Scientist: The target is 6,7-dimethyl-8-ribityllumazine synthase from Pseudomonadota: MHKGPTIAVIIGSFHRAYGEIMLAQARDTAISVGLQLDEPVWVPGSMEKPLALKKALKRADIVGAVTLGIIERGETGHGLVMAQAVIKSIIDLQLETMKPIGVGILGPEITAEQIQPRLEPYARDAVLAVSSMLRETENIPI

The starting antibody Fv, numbered sequentially along its heavy (HC) and light (LC) chains, is: VH: QVQLVQSGAEVKKPGASVKVSCKAFGYDFTDFPMHWVRQAPGQGLEWVGWIAANSGRTNYAQKFQGRVTMTRDTSISTAYMELSRLRSDDTAVYYCARLPLGDDSLDIWGQGTMVTVSS VL: DIQMTQSPSSVSASVGDRVTIACRASESVGKDLNWYQQRPGKAPQLLIYAASKLRSGVPSRFSGSGSGTDFTLTINSLQPEDFATYYCQQTFSLPYTFGGGTKLEIK

Backbone model:
């Protein structure tokens, strides 16, 4: 049987349990839309995601990526500033590589209690976004 | 009032199965996984597994893989744990619990269900 | 699986004493470590989450410290109601394993 297109998975490991939950959902969603998830790349946190994404997206066999995790609430830092920088870099990577990146990153304005209910929906929606972009942009004239 | 209410005590023979229920009140049942933790008489706490209440996805401790099945019915906010091929060393109090991860600080425990396995 | 080892398995102490309980993980769990108190005949209750943060309503005589693999729970000025068994639990990676427990007996 022909396997579907492969997408990369970049996950923050600061709270690994959250990433494990998100990865499980991402795998299920990928199956449902005919995508193959590559082996996950675990990175320490959100600041490390743009480099890992760029390395993964340089591979010709990778058609897109999802990135999962949580941006720290700023117990010691500037969560909003980090979120802005990380999201900007991810947008730039999509335009640079012409490959979709689905973002399932919680925070920084989320409370600790709100995290668990959102892990699965965010992971699912990140994969669905990649699937949608792969289908939709194939029809856009250049 | 936020609480978890479990089914009553069970006495079973070796080789039988037991199914324990856990009904949630006072919070959105589907927002949080339900954990199951057991404690044999005079012994420590042992994590059995969990079920994601929304998706139904489960994860079991290796020791119980193949003998435990966790399910839920979201329409009545109830989780279930079924343990099969019971042995005398499965005698324990079985707790359902909502347990915190990361910086979450709220735990909710059921009252416990004593399961006794004797010949 | 990440193994959690508690020591001592039991301790006897007097009211007013300072007691320290250790918990060691077989691999790093960062700060994803909870402490629970269980009084006889009751379900466990959370004392400390994220290694060092007190749950609301927990007396300040309780404190937690550590990260990575080595963690401690400290009770300053032990009170009669502190008679209980204490458990650590890592919540870093599935399965979320517990330590073996430390039974605290008041002399």
């Amino acid at each position: 049987m022909h396997k579907g297109p492969t997408i990369a998975v970049i996950i923050g490991s600061f709270h690994r349990a959250y990433g494990e939950i998100m990865l499980a959902q991402a795998r299920d969603t990928a199956i449902s839309v005919g995508l193959q998830l590559d082996e996950p790349v675990w990175v320490p946190g959100s600041m490390e995601k743009p480099l890992a994404l760029k390395k993964a997206l340089k591979r010709a066999d990778i058609v897109g990526a999802v990135t999962l995790g949580i941006i720290e609430r700023g117990e010691t830092g500037h969560g909003l500033v980090m979120a802005q920088a990380v999201i900007k870099s991810i947008i730039d990577l999509q335009l640079e590589t012409m490959k979709p990146i689905g973002v399932g990153i919680l925070g920084p304005e989320i409370t600790a209690e709100q995290i668990q209910p959102r892990l699965e929906p965010y992971a699912r929606d990140a994969v669905l976004a990649v699937s949608s972009m792969l289908r939709e942009t194939e029809n856009i004239p250049i | 009032q936020v609480q978890l209410v479990q089914s009553g005590a069970e006495v079973k023979k070796p080789g039988a199965s037991v199914k324990v229920s856990c009904k949630a009140f006072g919070y959105d049942f589907t927002d949080f996984p339900m954990h199951w933790v057991r404690q044999a008489p005079g012994q420590g706490l042992e994590w059995v597994g969990w079920i994601a209440a929304n998706s139904g996805r489960t994860n079991y401790a290796q020791k119980f893989q193949g003998r435990v099945t966790m399910t839920r019915d979201t329409s009545i906010s109830t989780a279930y744990m079924e343990l099969s091929r019971l042995r005398s060393d499965d005698t324990a109090v079985y707790y359902c619990a909502r347990l915190p991860l990361g910086d979450d600080s709220l735990d909710i425990w059921g009252q416990g269900t004593m399961v006794t396995v004797s010949s | 699986d990440i193994q959690m080892t508690q020591s001592p398995s039991s301790v006897s102490a007097s009211v007013g004493d300072r007691v320290t309980i250790a918990c060691r993980a077989s691999e790093s769990v960062g700060k994803d470590l909870n402490w629970y108190q269980q009084r006889p005949g009751k379900a466990p209750q959370l004392l400390i989450y994220a290694a060092s943060k007190l749950r609301s309503g927990v007396p300040s005589r309780f404190s937690g410290s550590g990260s990575g693999t080595d963690f401690t729970l400290t009770i300053n000025s032990l009170q009669p109601e502190d008679f209980a068994t204490y458990y650590c639990q890592q919540t870093f990676s599935l399965p979320y394993t517990f330590g073996g427990g430390t039974k605290l007996e008041i002399k």

Colleague: All structures and binding effects here are computed, so they are plausible estimates rather than measurements.

Scientist: HC Leu99 grazes target Gln116, while HC Leu101 rests against target Tyr18 and Gln116, with a backbone hydrogen bond to Tyr18. Any binding benefit from HC Leu99 to Phe with HC Leu101 to Arg?

Colleague: None. The pair is a large predicted liability, with no reliable bound arrangement. Either bigger side chain may crowd the interface.

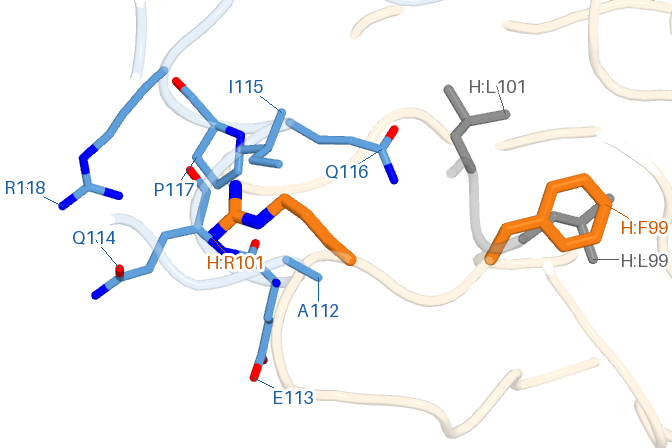
HC Leu99 to Phe and Leu101 to Arg, overlaid on the baseline pose near target Gln116, with old side chains gray, new ones orange and target residues blue. These views use one predicted model apiece and draw its polar contacts as dashes; some don't hold up in repeat predictions, and the text doesn't count them.

Scientist: LC Asp32 touches and hydrogen-bonds to target His15. LC Phe92 lies against target Arg16 and bonds backbone to backbone with Ala17. Is the variant with LC Asp32 to Tyr and LC Phe92 to Gln predicted to bind better?

Colleague: No, predicted far worse. Its placement is uncertain, and this pair alone cannot show which substitution is responsible.

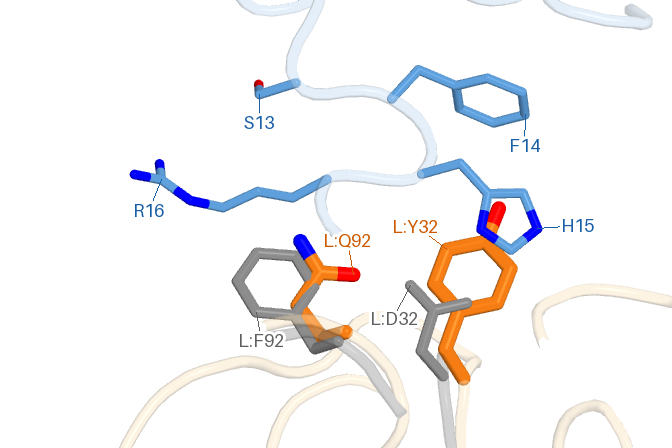
LC Asp32 to Tyr and Phe92 to Gln, near target His15 and Arg16.

Scientist: Is complex formation favoured or disfavoured by LC Asp32 to Tyr alone, at that target His15 contact?

Colleague: Strongly disfavoured in the prediction, with no dependable docking. Target His15 probably suits a small carboxylate partner better than a bulky ring.

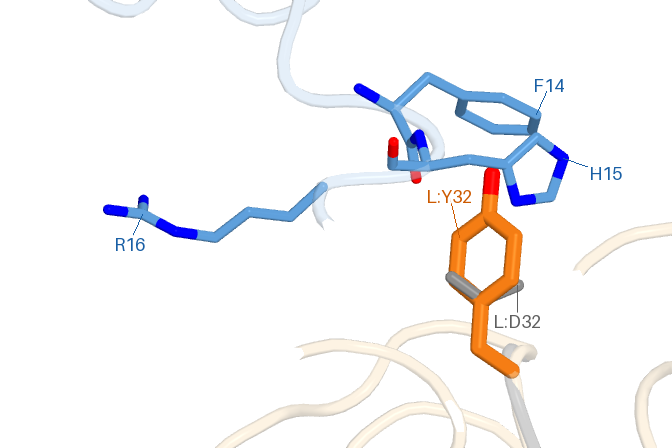
LC Asp32 to Tyr, overlaid on the baseline pose beside target Phe14, His15 and Arg16.

Scientist: HC Arg98 forms a salt bridge with target Glu113. Any benefit from HC Arg98 to Asn?

Colleague: None. Predicted binding is far worse, and the geometry is unresolved. Short, neutral asparagine cannot make that bridge, which likely explains the loss.

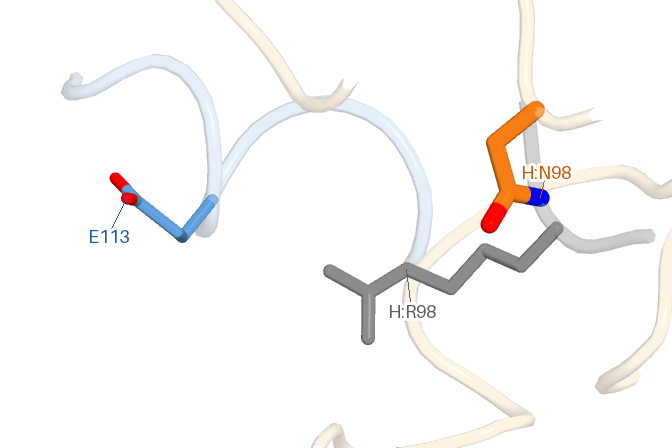
HC Arg98 to Asn, with target Glu113.

Scientist: Is the HC Leu101 to Tyr variant, changing the residue against target Tyr18 and Gln116, expected to be the better binder?

Colleague: No, predicted much worse. No trustworthy complex emerges, but the space that fits leucine may be too tight for tyrosine.

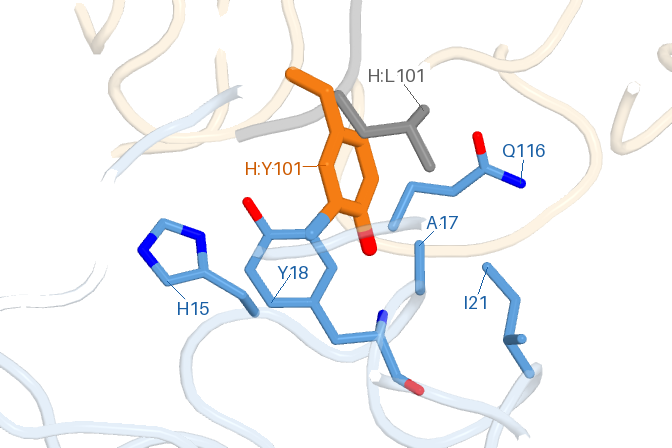
HC Leu101 to Tyr, among target Ala17, Tyr18, Ile21 and Gln116.

Scientist: LC Leu94 makes a backbone hydrogen bond to target Glu20. Is binding favoured by LC Leu94 to Lys, together with HC Leu101 to Ile beside target Tyr18?

Colleague: Heavily disfavoured, as modelled, without a clear binding mode. HC position 101 may need leucine's particular shape, though the lysine could also be responsible.

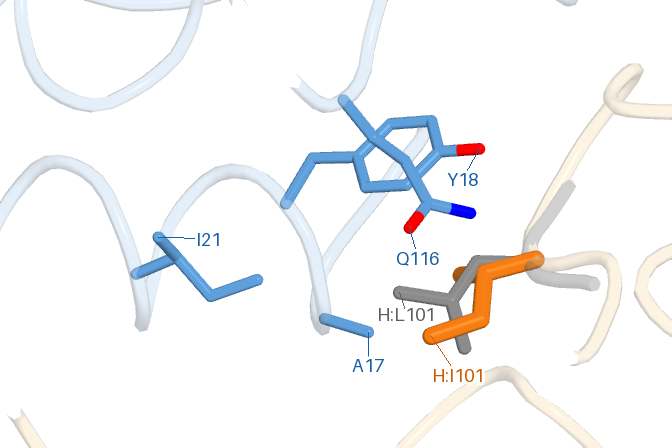
HC Leu101 to Ile, among target Ala17, Tyr18, Ile21 and Gln116.

Scientist: HC Asp104 only skims target Ala112, Glu113 and Gln116. Any binding benefit from HC Asp104 to Glu?

Colleague: Yes, a predicted benefit, and this becomes the baseline. The glutamate hydrogen-bonds to target Tyr18 and Gln116 and nestles against Ala112 and Gln116. Its extra methylene apparently brings the same charged group within reach of these partners.

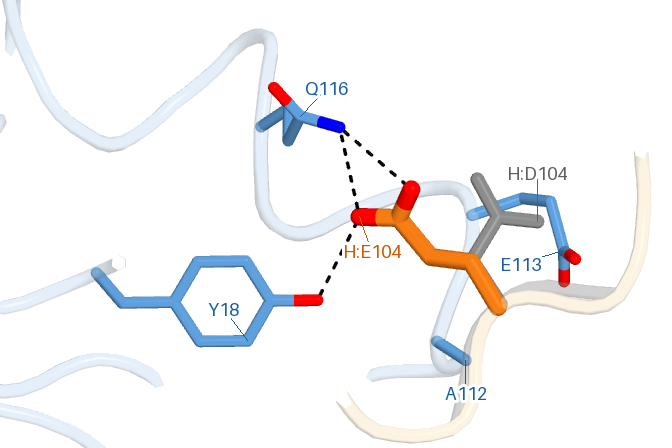
HC Asp104 to Glu, with target Tyr18, Ala112, Glu113 and Gln116.

Scientist: HC Arg57 lies along target Ala24 and Gln25, hydrogen-bonds to Gln25, and forms salt bridges with Asp28 and Glu120. LC Phe92 still meets target Arg16 and Ala17. Is HC Arg57 to Ser with LC Phe92 to Glu predicted to bind better?

Colleague: No, predicted worse. The serine only hydrogen-bonds to target Asp28, and the glutamate keeps target Arg16 but loses the Ala17 bond. LC Tyr96 gains a bond to target Glu20, but LC Ser93 loses its own, and LC Asp32 releases target His15. These scattered losses probably outweigh the gain.

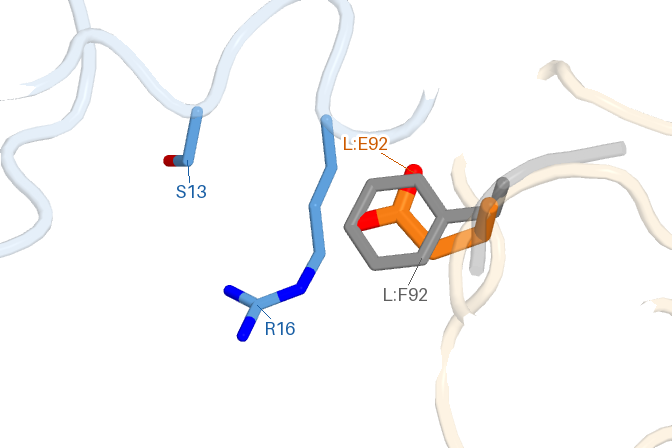
LC Phe92 to Glu, near target Ser13 and Arg16.

Scientist: In this baseline, LC Asp32 still bonds to target His15. Is complex formation favoured by LC Asp32 to Tyr here?

Colleague: Again strongly disfavoured in the prediction, with no settled placement. HC Glu104 seems unable to compensate.

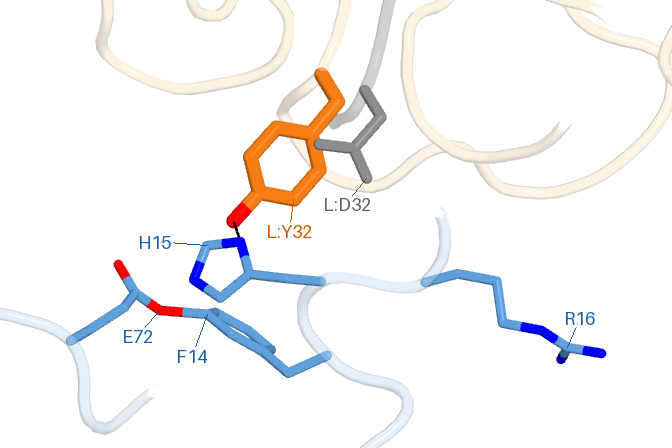
LC Asp32 to Tyr, near target His15, Arg16 and Glu72.

Scientist: HC Ser105 has a backbone hydrogen bond to target Glu113, and LC Ser93 hydrogen-bonds to target Glu20. Any benefit from HC Ser105 to Arg with LC Ser93 to Asp?

Colleague: None, it's a predicted liability. The arginine gains a salt bridge to target Glu113, but the aspartate puts negative charge beside target Glu20, which loses its bond to the LC Leu94 backbone. Repulsion there plausibly costs more than the bridge returns.

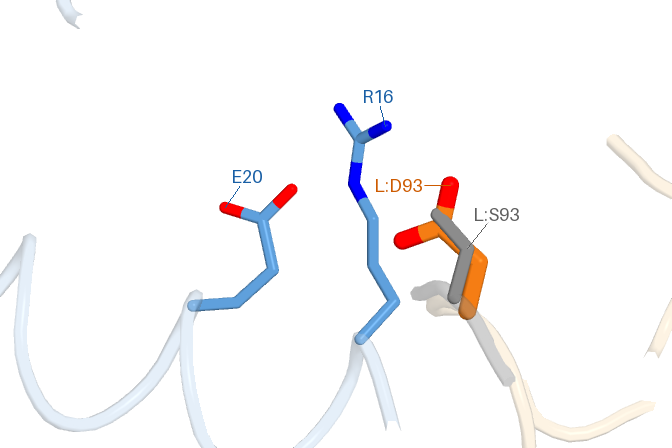
LC Ser93 to Asp, with target Arg16 and Glu20.

Scientist: HC Pro33 sits against target Gln116, and HC Glu104 bonds to target Tyr18 and Gln116. Is HC Pro33 to Leu with HC Glu104 to Asp expected to be the better binder?

Colleague: No, predicted worse. Backbone bonds appear from the leucine to target Gln116 and from LC Phe92 to target Arg16, but the aspartate loses glutamate's hydrogen bonds. Given the earlier comparison at HC position 104, shorter reach is the likely cause.

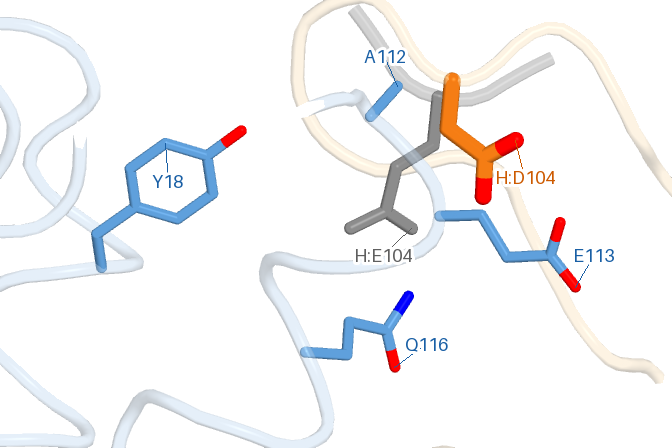
HC Glu104 to Asp, with target Tyr18, Ala112 and Gln116.

Scientist: HC Asp103 brushes target His15, Tyr18 and Ala112, and LC Leu94 has its backbone bond to target Glu20. Is binding favoured or disfavoured by HC Asp103 to Glu with LC Leu94 to Val?

Colleague: Neither; predicted binding is about the same, so the baseline stays. The new glutamate remains peripheral and valine keeps the backbone bond, which may explain the tolerance. HC Glu104 loses its bond to target Tyr18 without evident cost.

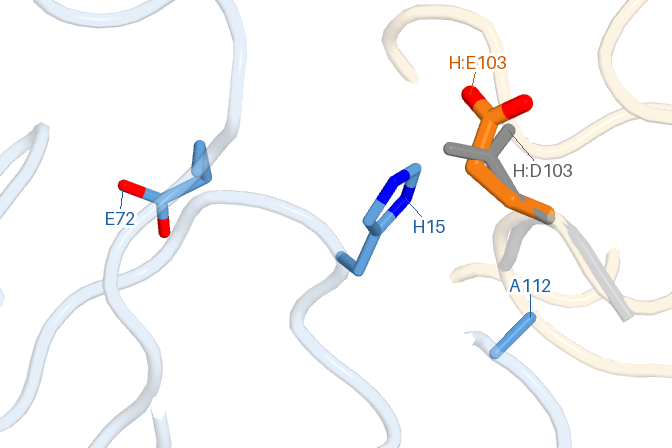
HC Asp103 to Glu, near target His15, Glu72 and Ala112.

Scientist: HC Asn54 scarcely reaches target Glu120. Is the HC Asn54 to Ser variant predicted to bind better?

Colleague: No, predicted comparable, and it isn't kept. Serine's contact is just as marginal, so presumably little changes.

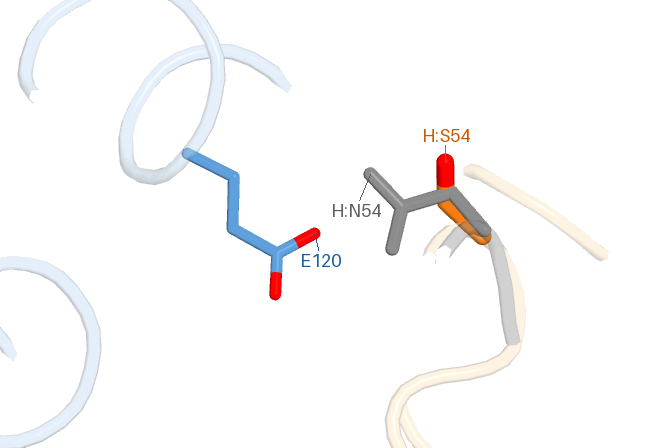
HC Asn54 to Ser, with target Glu120.

Scientist: HC Arg57 bridges to target Asp28 and Glu120, while HC Gly102 lightly touches target His15 and Tyr18. Is complex formation favoured by HC Arg57 to Gly with HC Gly102 to Asp?

Colleague: Sharply disfavoured, as computed, with no credible docking. Glycine gives up arginine's side-chain contacts, and aspartate might crowd or reshape its loop, but these effects cannot be separated.

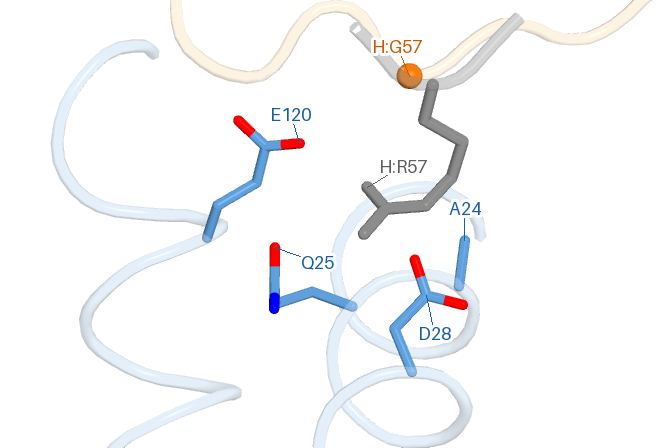
HC Arg57 to Gly, near target Ala24, Gln25, Asp28 and Glu120.

Scientist: HC Leu106 hardly meets target Glu113, and LC Asp32 holds target His15. Any benefit from HC Leu106 to Phe with LC Asp32 to Tyr?

Colleague: None. It's a large predicted liability, with uncertain placement. The tyrosine does that alone, so this says little about the phenylalanine.

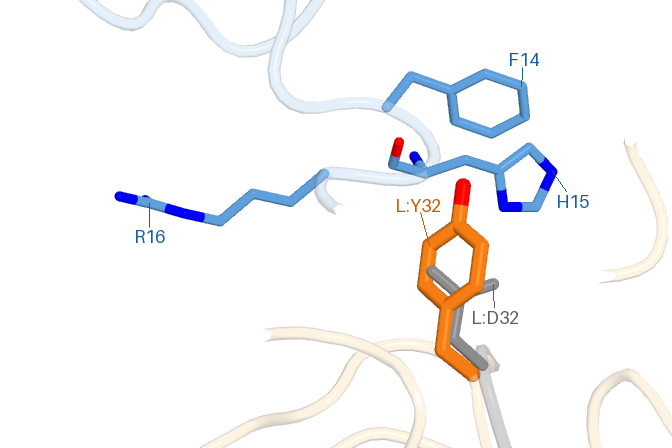
LC Asp32 to Tyr, overlaid on the baseline pose near target Phe14, His15 and Arg16.

Scientist: HC Phe32 covers target Gln116 and Pro117, and HC Ser55 hydrogen-bonds to target Glu120. Is HC Phe32 to Ile with HC Ser55 to His expected to bind better?

Colleague: No, predicted far worse. Isoleucine keeps target Gln116 but loses Pro117, while histidine loses the hydrogen bond and only grazes target Gln25, Asp28 and Glu120. Aromatic rings stack well on proline and hydroxyls pair well with carboxylates, so either loss could matter.

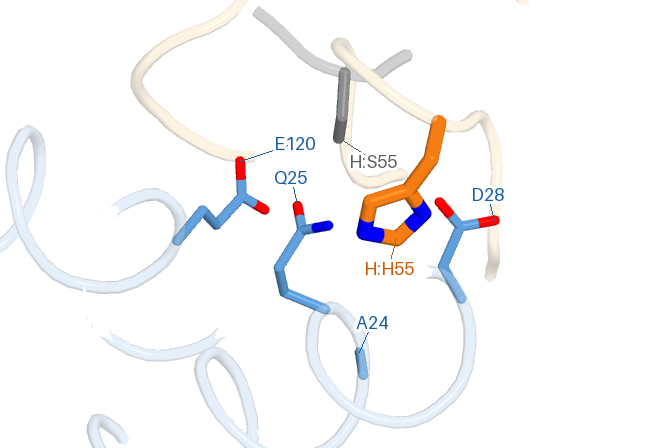
HC Ser55 to His, near target Gln25, Asp28 and Glu120.

Scientist: HC Arg57 spans target Ala24, Gln25, Asp28 and Glu120, and LC Phe92 meets target Arg16 and Ala17. Is complex formation favoured by HC Arg57 to Leu with LC Phe92 to Tyr?

Colleague: Favoured in the prediction, and both join the baseline. Leucine gives up the salt bridges but lies against target Ala24, Gln25 and Asp28. Tyrosine preserves phenylalanine's contacts, and HC Ser55 adds a backbone bond to target Glu120. Covering this helix may matter more than charge, consistent with the serine and glycine variants at HC position 57, though neither substitution is tested alone.

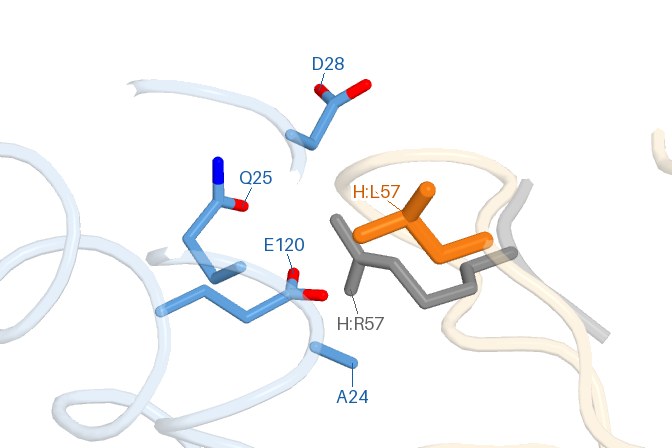
HC Arg57 to Leu, near target Ala24, Gln25, Asp28 and Glu120.

Scientist: Which design is best overall?

Colleague: The one carrying HC Asp104 to Glu, HC Arg57 to Leu and LC Phe92 to Tyr. It is predicted to bind far better than the start, with a confidently modelled interface: VH: QVQLVQSGAEVKKPGASVKVSCKAFGYDFTDFPMHWVRQAPGQGLEWVGWIAANSGLTNYAQKFQGRVTMTRDTSISTAYMELSRLRSDDTAVYYCARLPLGDESLDIWGQGTMVTVSS VL: DIQMTQSPSSVSASVGDRVTIACRASESVGKDLNWYQQRPGKAPQLLIYAASKLRSGVPSRFSGSGSGTDFTLTINSLQPEDFATYYCQQTYSLPYTFGGGTKLEIK

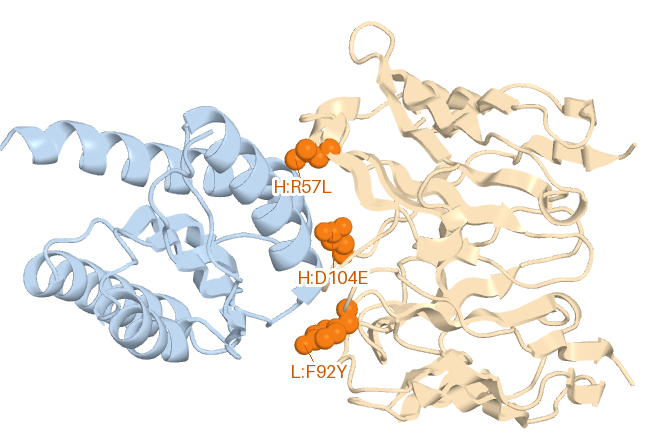
The final complex, with the target pale blue, the binder pale orange and side chains that differ from the start as orange spheres.

Scientist: What does this target want from a binder?

Colleague: The predictions favour leucine at HC 101 and the reach of glutamate at HC 104, both against target Tyr18 and Gln116, plus a small acid at LC 32 for target His15. They prefer arginine to asparagine at HC 98, although its starting salt bridge is absent from the final model.

Less certainly, since the evidence comes from paired substitutions, they favour aromatic rings at HC 32 and LC 92 against target Pro117 and Arg16, a nonpolar side chain covering the helix at HC 57, and small hydroxyls at HC 55 and LC 93 for target Glu120 and Glu20. They argue against tyrosine at LC 32 or HC 101, and probably against a tiny residue at HC 57 or negative charge beside target Glu20.